# Side-chain swaps in a nanobody against a Sphingomonadales Nudix hydrolase domain protein

A surface that mixes exposed hydrocarbon, charged side chains and open backbone poses a chemical problem: a binder must cover the nonpolar parts while replacing the water it strips from the polar ones. The site examined here, on a Nudix hydrolase domain-containing protein from Sphingomonadales, was such a surface. All structures and all shifts in binding described below came from computation, not experiment.

Target sequence: MTISTLHPKTGEPLPPAIPAATLIIYRDAPHGHQSELLMVVRAQSMAFAGGAAVFPGGKVDDADVDFASHIIKQQSLILPTDEIAARLAAIRETLEETGLALGIVGAHDPHQVAEARAMAHEAISFADICAKMRWQPDILSLTPWARWRPPLLEKRVFDTRFYLINAGNVPMEAKVDATENKSLFWGSAEQALHMADKGEIKVIFPTRRNLERLAQFDVFDAANAHALDHPVEMVMTYIDERADGKWLCIPDGHGYPVTEEHLSSAMRG

Starting nanobody: QLQLVESGGGLVQAGGSMRLSCAASRNIIDYAQGWHRQAPGKQRELVAKIDGGSIYYADSVKGRFTISRDNTKNTVYLQMNSLKVEDTAVYYCAAGTYNSGRIYWGQGTQVTVSS

In silico complex, binder last:
Amino acid sequence: MTISTLHPKTGEPLPPAIPAATLIIYRDAPHGHQSELLMVVRAQSMAFAGGAAVFPGGKVDDADVDFASHIIKQQSLILPTDEIAARLAAIRETLEETGLALGIVGAHDPHQVAEARAMAHEAISFADICAKMRWQPDILSLTPWARWRPPLLEKRVFDTRFYLINAGNVPMEAKVDATENKSLFWGSAEQALHMADKGEIKVIFPTRRNLERLAQFDVFDAANAHALDHPVEMVMTYIDERADGKWLCIPDGHGYPVTEEHLSSAMRG
Amino acid sequence: QLQLVESGGGLVQAGGSMRLSCAASRNIIDYAQGWHRQAPGKQRELVAKIDGGSIYYADSVKGRFTISRDNTKNTVYLQMNSLKVEDTAVYYCAAGTYNSGRIYWGQGTQVTVSS
Repeated sequence: MTISTLHPKTGEPLPPAIPAATLIIYRDAPHGHQSELLMVVRAQSMAFAGGAAVFPGGKVDDADVDFASHIIKQQSLILPTDEIAARLAAIRETLEETGLALGIVGAHDPHQVAEARAMAHEAISFADICAKMRWQPDILSLTPWARWRPPLLEKRVFDTRFYLINAGNVPMEAKVDATENKSLFWGSAEQALHMADKGEIKVIFPTRRNLERLAQFDVFDAANAHALDHPVEMVMTYIDERADGKWLCIPDGHGYPVTEEHLSSAMRG
Repeated sequence: QLQLVESGGGLVQAGGSMRLSCAASRNIIDYAQGWHRQAPGKQRELVAKIDGGSIYYADSVKGRFTISRDNTKNTVYLQMNSLKVEDTAVYYCAAGTYNSGRIYWGQGTQVTVSS
């Protein structure tokens, strides 16, 4: 599905985009060092020097929009429907991709969580899973972090919402499903950037910019406070032509310490 | 800072009509906007919501209430027709957006429906 959106400054219609949601998941480090982030490495991209690493997430489905309508009634929420749907998609995709049931009231039993994940792989809707498990999505437990729209160089344009959540000290049993071609790792933002610089993983431009922003903070509470001080506005990437070639850029003022990268470097990851 | 100011409440006989207005201090076209109400002894409930993608009505008001928005005046309206005694409540204008995680509330306006 695609959505139509107005430019937040000009009010002009933007081209249609595919709504997506991404969850930046923190956990406490066992030894009191920097909190760690959960990253997904796509096996299909491992044909090169390293796999592509991203945060958990995926497309917003029509079923997420339908579930959002139910949540509005149940919880009397005065938030945009597409925002609620994106939060539901972030929670759902995290369960599917990692086996973690975050942002859900009632999801305490690991056996129940494993059953719910299996039901999702059998194409049972997230709404029906929550009804069966007596789970309630906790929409307000997710902190808005960013909203990105990459340059129109791609065949498909994604409108991606990023959220933070603290998993705390929940069991460290995030696992790939045996039927999926990906792996998971926990690491600090600095560690992930270091791995990318060494070619051990590949990170695309939005992921690298977000890791650089996250690297400013040692723990969830600091990143969360920073996010609350930077109300989310759409980050629209653009190309700037300079004497040394094309640069991929984002505007200043959204809390990103690095806002540009030479296009040749951005394409390599 | 966003401010919301309600107007239009008061007394009305059952079967009558009333229009509520909510003026925002600035353009909030990217917010969800609408009304909650709270009857004595009851929890505050969402009555109607409008955003760029949808309109929501509580089941108890469907077909009787209509929400609309005038973006040039930063104002949202609730047209309430065929009013019933059980519609008696304080009506609160509300607005929320994804980018702040914050919900803004008006001061509330009393609607009293007499039999």

Residues were numbered sequentially along each chain, without an antibody scheme. The starting nanobody gathered around the target loop from S76 to P80 and its flanking helices, while CDR3 reached toward target R147 and V232. Each variant was made from the best design so far and compared with it.

## Y to E at position 98 and N to Q at position 99

Together, these CDR3 swaps were predicted to weaken binding greatly, and neither was kept. Binder Y98 had rested against target E83, R147 and V232 and hydrogen-bonded to R147, while binder N99 had paired backbones with V232. The variant could not be placed reliably. Trading a ring for a carboxylate near E83 may have been costly, but the two effects could not be separated.

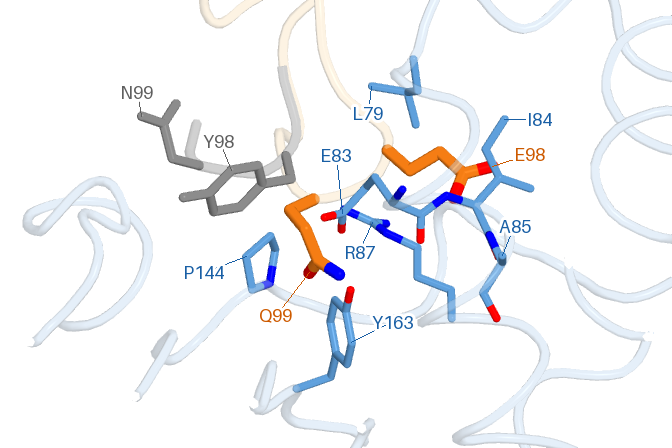
Y to E at position 98 and N to Q at position 99, overlaid on the earlier pose, with old side chains gray, new ones orange and target residues, including E83 and R87, blue. Here and below, any dashes link polar atoms that lie close in one sampled model; some don't hold up in repeat predictions, and the text doesn't count them.

## Y to I at position 56

Predicted binding was stronger with isoleucine at this CDR2 position, and the variant became the best design so far. Tyrosine had lain against I72 and K73 on a target helix; isoleucine kept both and added S69, suggesting that a compact, branched side chain fitted this face better. Elsewhere, binder Y98 left target R147 for L79, R87 and I139, and binder N99 lost its backbone pairing with target V232.

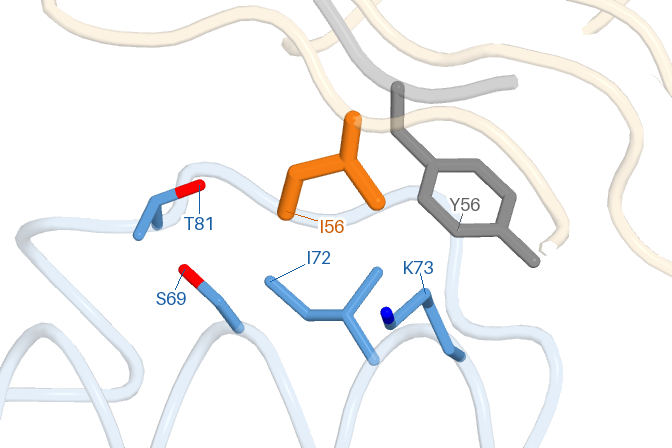
Y to I at position 56, beside target S69, I72, K73 and T81.

## A to Y at position 95

Tyrosine at this CDR3 position brought a large predicted loss, so alanine stayed. The alanine had only grazed target I78, and the variant gave no dependable pose, leaving no new contacts to explain the result.

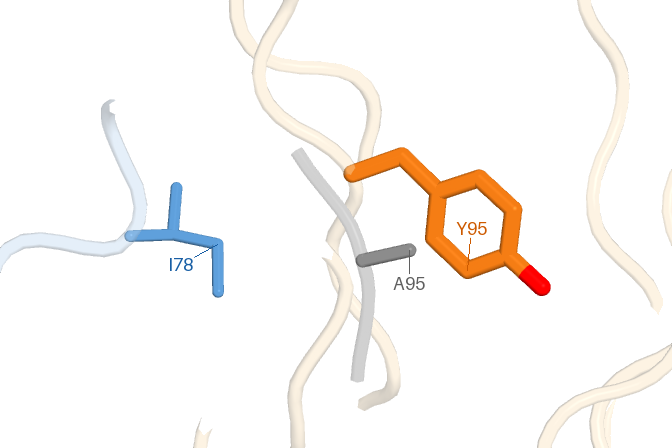
A to Y at position 95, with target I78.

## Y to D at position 98 and N to F at position 99

The modelled interaction got much weaker with this pair, which was set aside. Binder Y98 had nestled among target L79, E83, I84, R87, I139 and L140, and binder N99 had hydrogen-bonded to the backbone of target V232. The new arrangement was uncertain. A short, charged aspartate would plausibly cover that partly nonpolar patch poorly, although phenylalanine may have contributed to the loss.

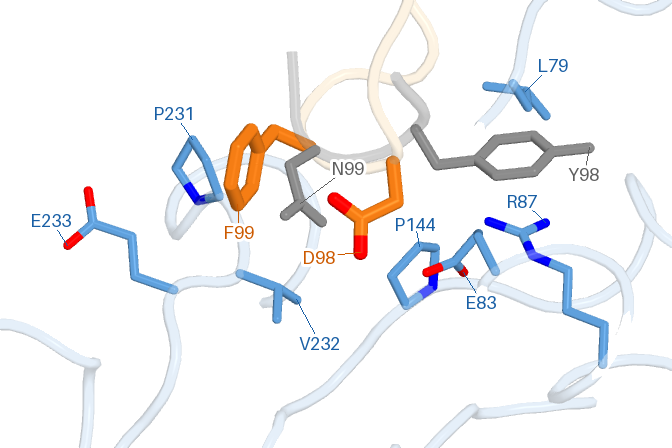
Y to D at position 98 and N to F at position 99, near target L79, E83, R87 and V232.

## G to W at position 34 and T to Y at position 97

Introducing both aromatic residues was predicted to be very harmful, and both were dropped. Binder G34 in CDR1 had made glancing contact with target I78, and binder T97 in CDR3 had leaned on target P80. The rings may have crowded this loop, though no trustworthy pose was available to show it.

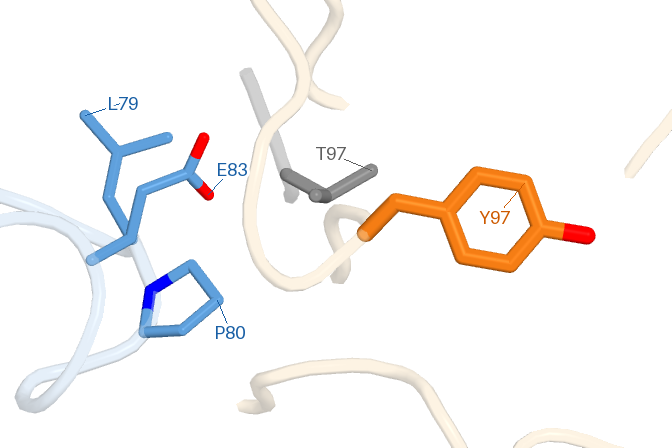
T to Y at position 97, overlaid on the earlier pose beside target L79, P80 and E83.

## I to Y at position 56 and T to V at position 97

This combination was predicted to weaken binding, so I56 and T97 remained. The restored tyrosine touched target I72 and K73 but not S69. Valine only brushed target L79 and P80, whereas threonine had sat against P80, and binder S54 lost its hydrogen bond to target T81. The result agreed with the earlier preference for isoleucine but left the effect of valine unresolved.

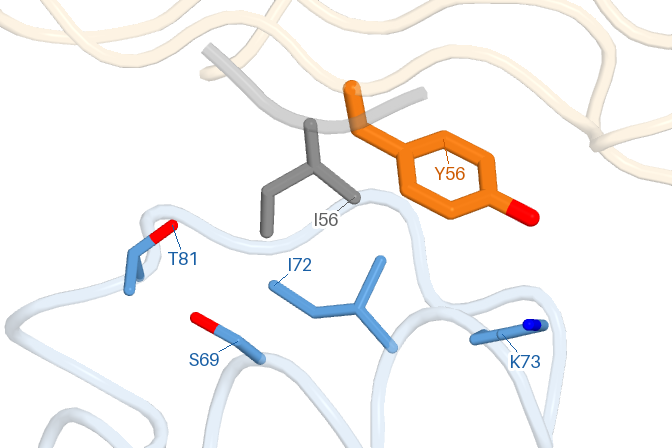
I to Y at position 56, beside target S69, I72, K73 and T81.

## G to W at position 34

With tryptophan alone, predicted binding was far weaker, and glycine was retained. Glycine had sat at the edge of target I78, whereas the variant had no well-defined placement. This swap was thus sufficient for a large predicted loss without any change at position 97, probably because an indole needed more room than the loop allowed.

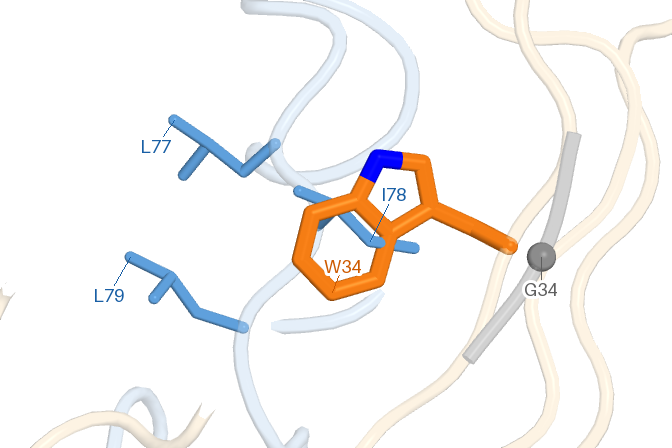
G to W at position 34, overlaid on the earlier pose beside target L77, I78 and L79.

## D to R at position 30

Reversing this CDR1 charge produced a large predicted loss and was not carried forward. Aspartate had lightly touched target P80; arginine instead skimmed target L6, and the nanobody shifted. CDR3 gained hydrogen bonds to target R147 and R161, but binder A32 came away from target I78 and L79, and binder K49 from target I72. The new bonds apparently did not repay the lost nonpolar contact.

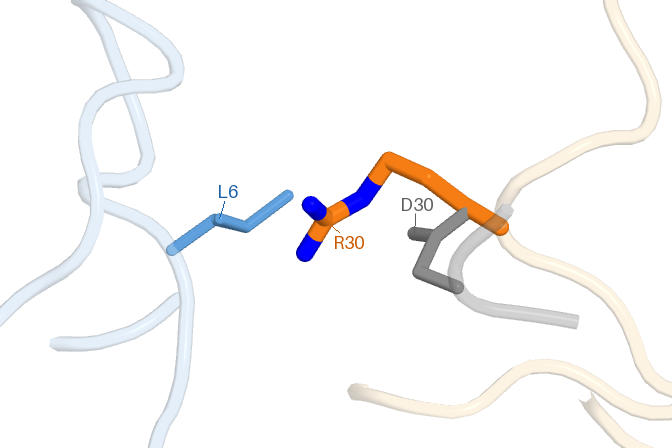
D to R at position 30, with target L6.

## S to L at position 54 and N to F at position 99

These polar-to-nonpolar swaps were predicted to weaken binding sharply and were discarded. Binder S54 had hydrogen-bonded to target T81, and binder N99 to the backbone of target V232. Neither new side chain could form such bonds, which offered one explanation, but the pose was unresolved and neither swap was tested alone.

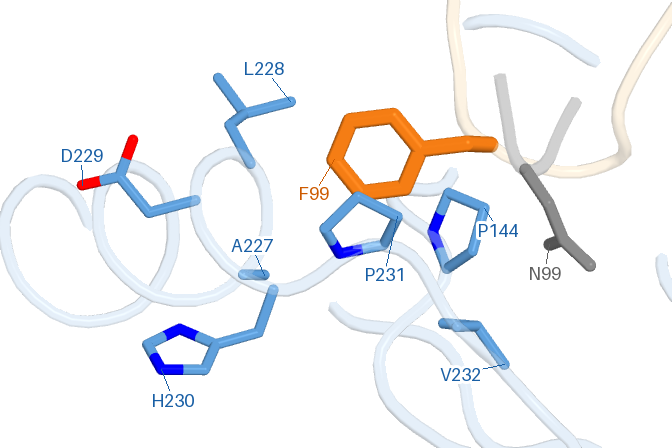
N to F at position 99, near target P144, H230, P231 and V232.

## I to Q at position 103

The modelled interaction got weaker with glutamine in this CDR3 position, so isoleucine stayed. Isoleucine had lain against target I78. Glutamine touched I78 and L79 and hydrogen-bonded to the I78 backbone, but binder A32 lost contact with I78 and binder S54 lost its bond to target T81. The added bond may not have covered those losses and the cost of dehydrating an amide.

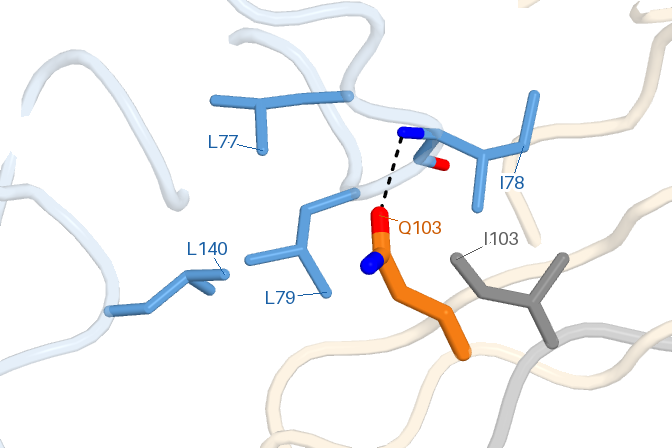
I to Q at position 103, among target L77, I78, L79 and L140.

## G to I at position 53 and G to N at position 101

Replacing both glycines gave a large predicted gain, making this the best design so far. Neither had held a steady contact with the target. Now I53 in CDR2 rested on target D82, while N101 in CDR3 hydrogen-bonded to target R87 and the backbone of L140 and L142. An amide can both donate and accept hydrogen bonds, which probably suited this cluster. Binder G96 also paired backbones with target I78, and binder Y98 returned to target R147. How the gain divided between the swaps was unknown.

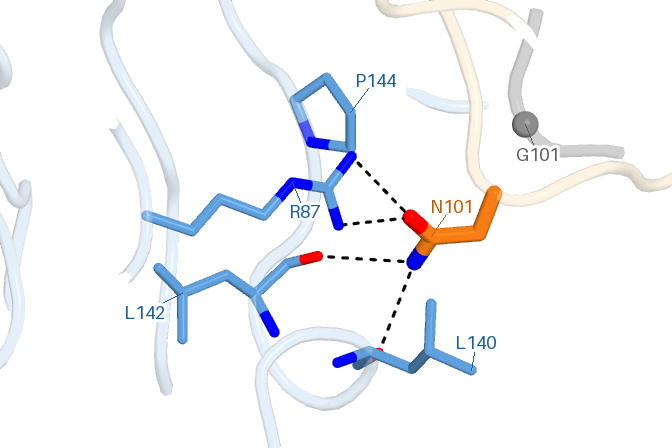
G to N at position 101, with the earlier binder overlaid on the new pose, near target R87, L140, L142 and P144.

## D to H at position 51 and N to D at position 101

Predicted binding was much weaker after these swaps, and neither was adopted. Binder D51 had touched target P80 and hydrogen-bonded to the side chain and backbone of T81, while binder N101 had bridged target R87, L140 and L142. No reliable pose emerged. Histidine may have fitted T81 poorly, and aspartate lacked the amide's ability to donate to backbone carbonyls; either could have mattered.

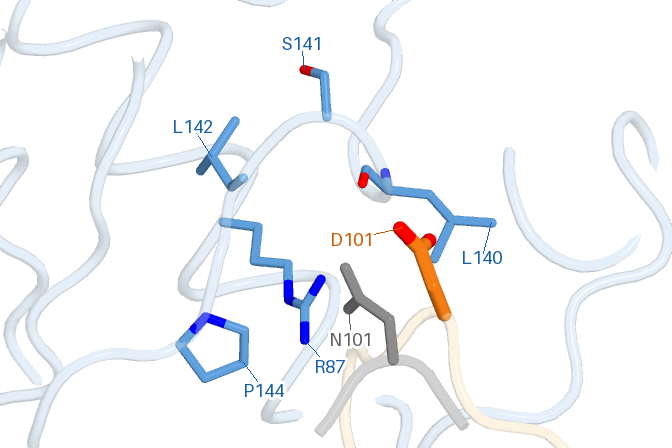
N to D at position 101, overlaid on the earlier pose near target R87, L140 and L142.

## A to Y at position 95, alongside I53 and N101

In this newer background, tyrosine was predicted to be harmful, though less severely than before, and alanine was again kept. Both residues only grazed target I78, but binder I103 lost contact with target L79. The ring seemed to add no useful surface and may have disturbed its neighbours.

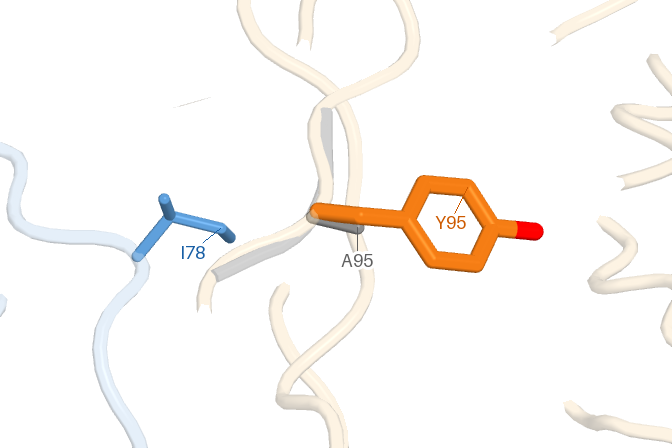
A to Y at position 95, next to target I78.

## A to K at position 32 and N to S at position 99

A large predicted loss followed this pair, leaving the best design so far unchanged. Binder A32 had fitted against target I78, L79 and P80, and binder N99 had touched target P231 and paired backbones with V232. The variant's placement was uncertain. Forcing a long, charged lysine against the nonpolar loop was a plausible cause, although a contribution from serine could not be excluded.

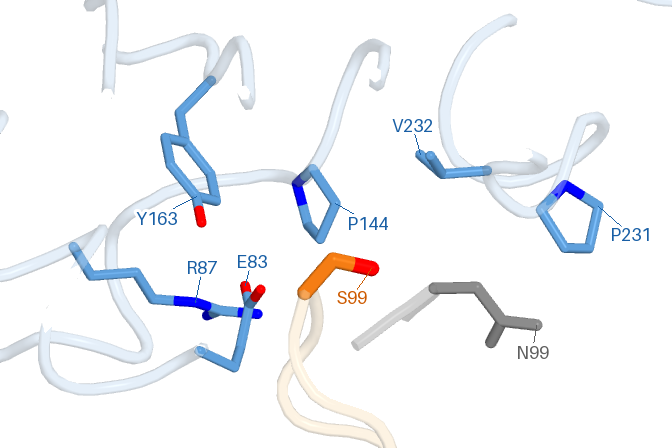
N to S at position 99, overlaid on the earlier pose near target P144, P231 and V232.

## G to D at position 52 and N to Y at position 99

These swaps were predicted to strengthen binding, and both were kept. Binder G52 had lacked a stable partner, and aspartate only just reached target L6. Tyrosine preserved the backbone pairing with target V232 but lost asparagine's packing against P231 and V232. The contacts did not explain the gain or show which swap produced it.

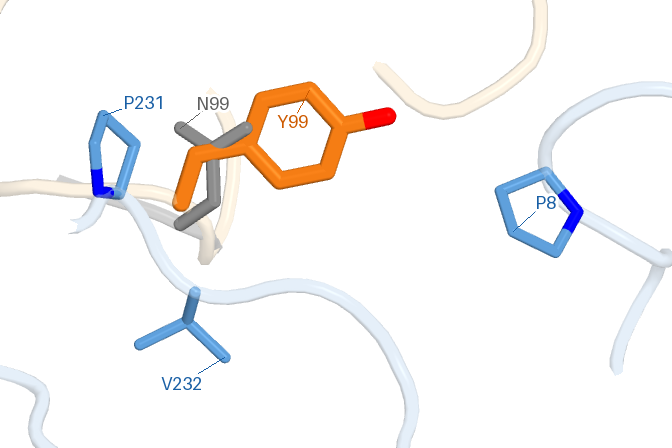
N to Y at position 99, near target P8, P231 and V232.

## The resulting design and the preferences of the site

The best design overall carried G to D at position 52, G to I at 53, Y to I at 56, N to Y at 99 and G to N at 101. Its predicted binding was far stronger than that of the starting nanobody, and its interface was modelled with confidence.

Final sequence: QLQLVESGGGLVQAGGSMRLSCAASRNIIDYAQGWHRQAPGKQRELVAKIDDISIIYADSVKGRFTISRDNTKNTVYLQMNSLKVEDTAVYYCAAGTYYSNRIYWGQGTQVTVSS

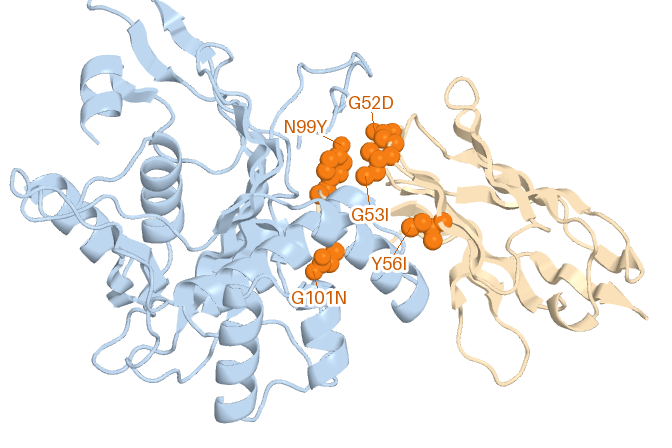
The whole final complex, with the target pale blue, the binder pale orange and side chains differing from the start as orange spheres.

The predictions favored a close fit around target I78, L79 and P80, supplied by small or aliphatic binder residues: A32, A94, T97 and I103. Polar groups surrounded this core, with binder H36 and the L46 backbone bonding to target S76, and binder K49, D51 and S54 to target T81. On the adjacent helix, branched I56 covered target S69, I72 and K73, and binder D59 formed a salt bridge with K73. Farther out, the favored design combined isoleucine at 53, an aromatic ring at 98, backbone pairing at 99 and a neutral amide at 101.

The predictions disfavored large rings at binder positions 34 and 95, arginine at 30 and glutamine at 103. Acidic residues at 98 or 101, lysine at 32, phenylalanine at 99 and replacements of D51, S54 or T97 also appeared best avoided, although that evidence came only from paired swaps.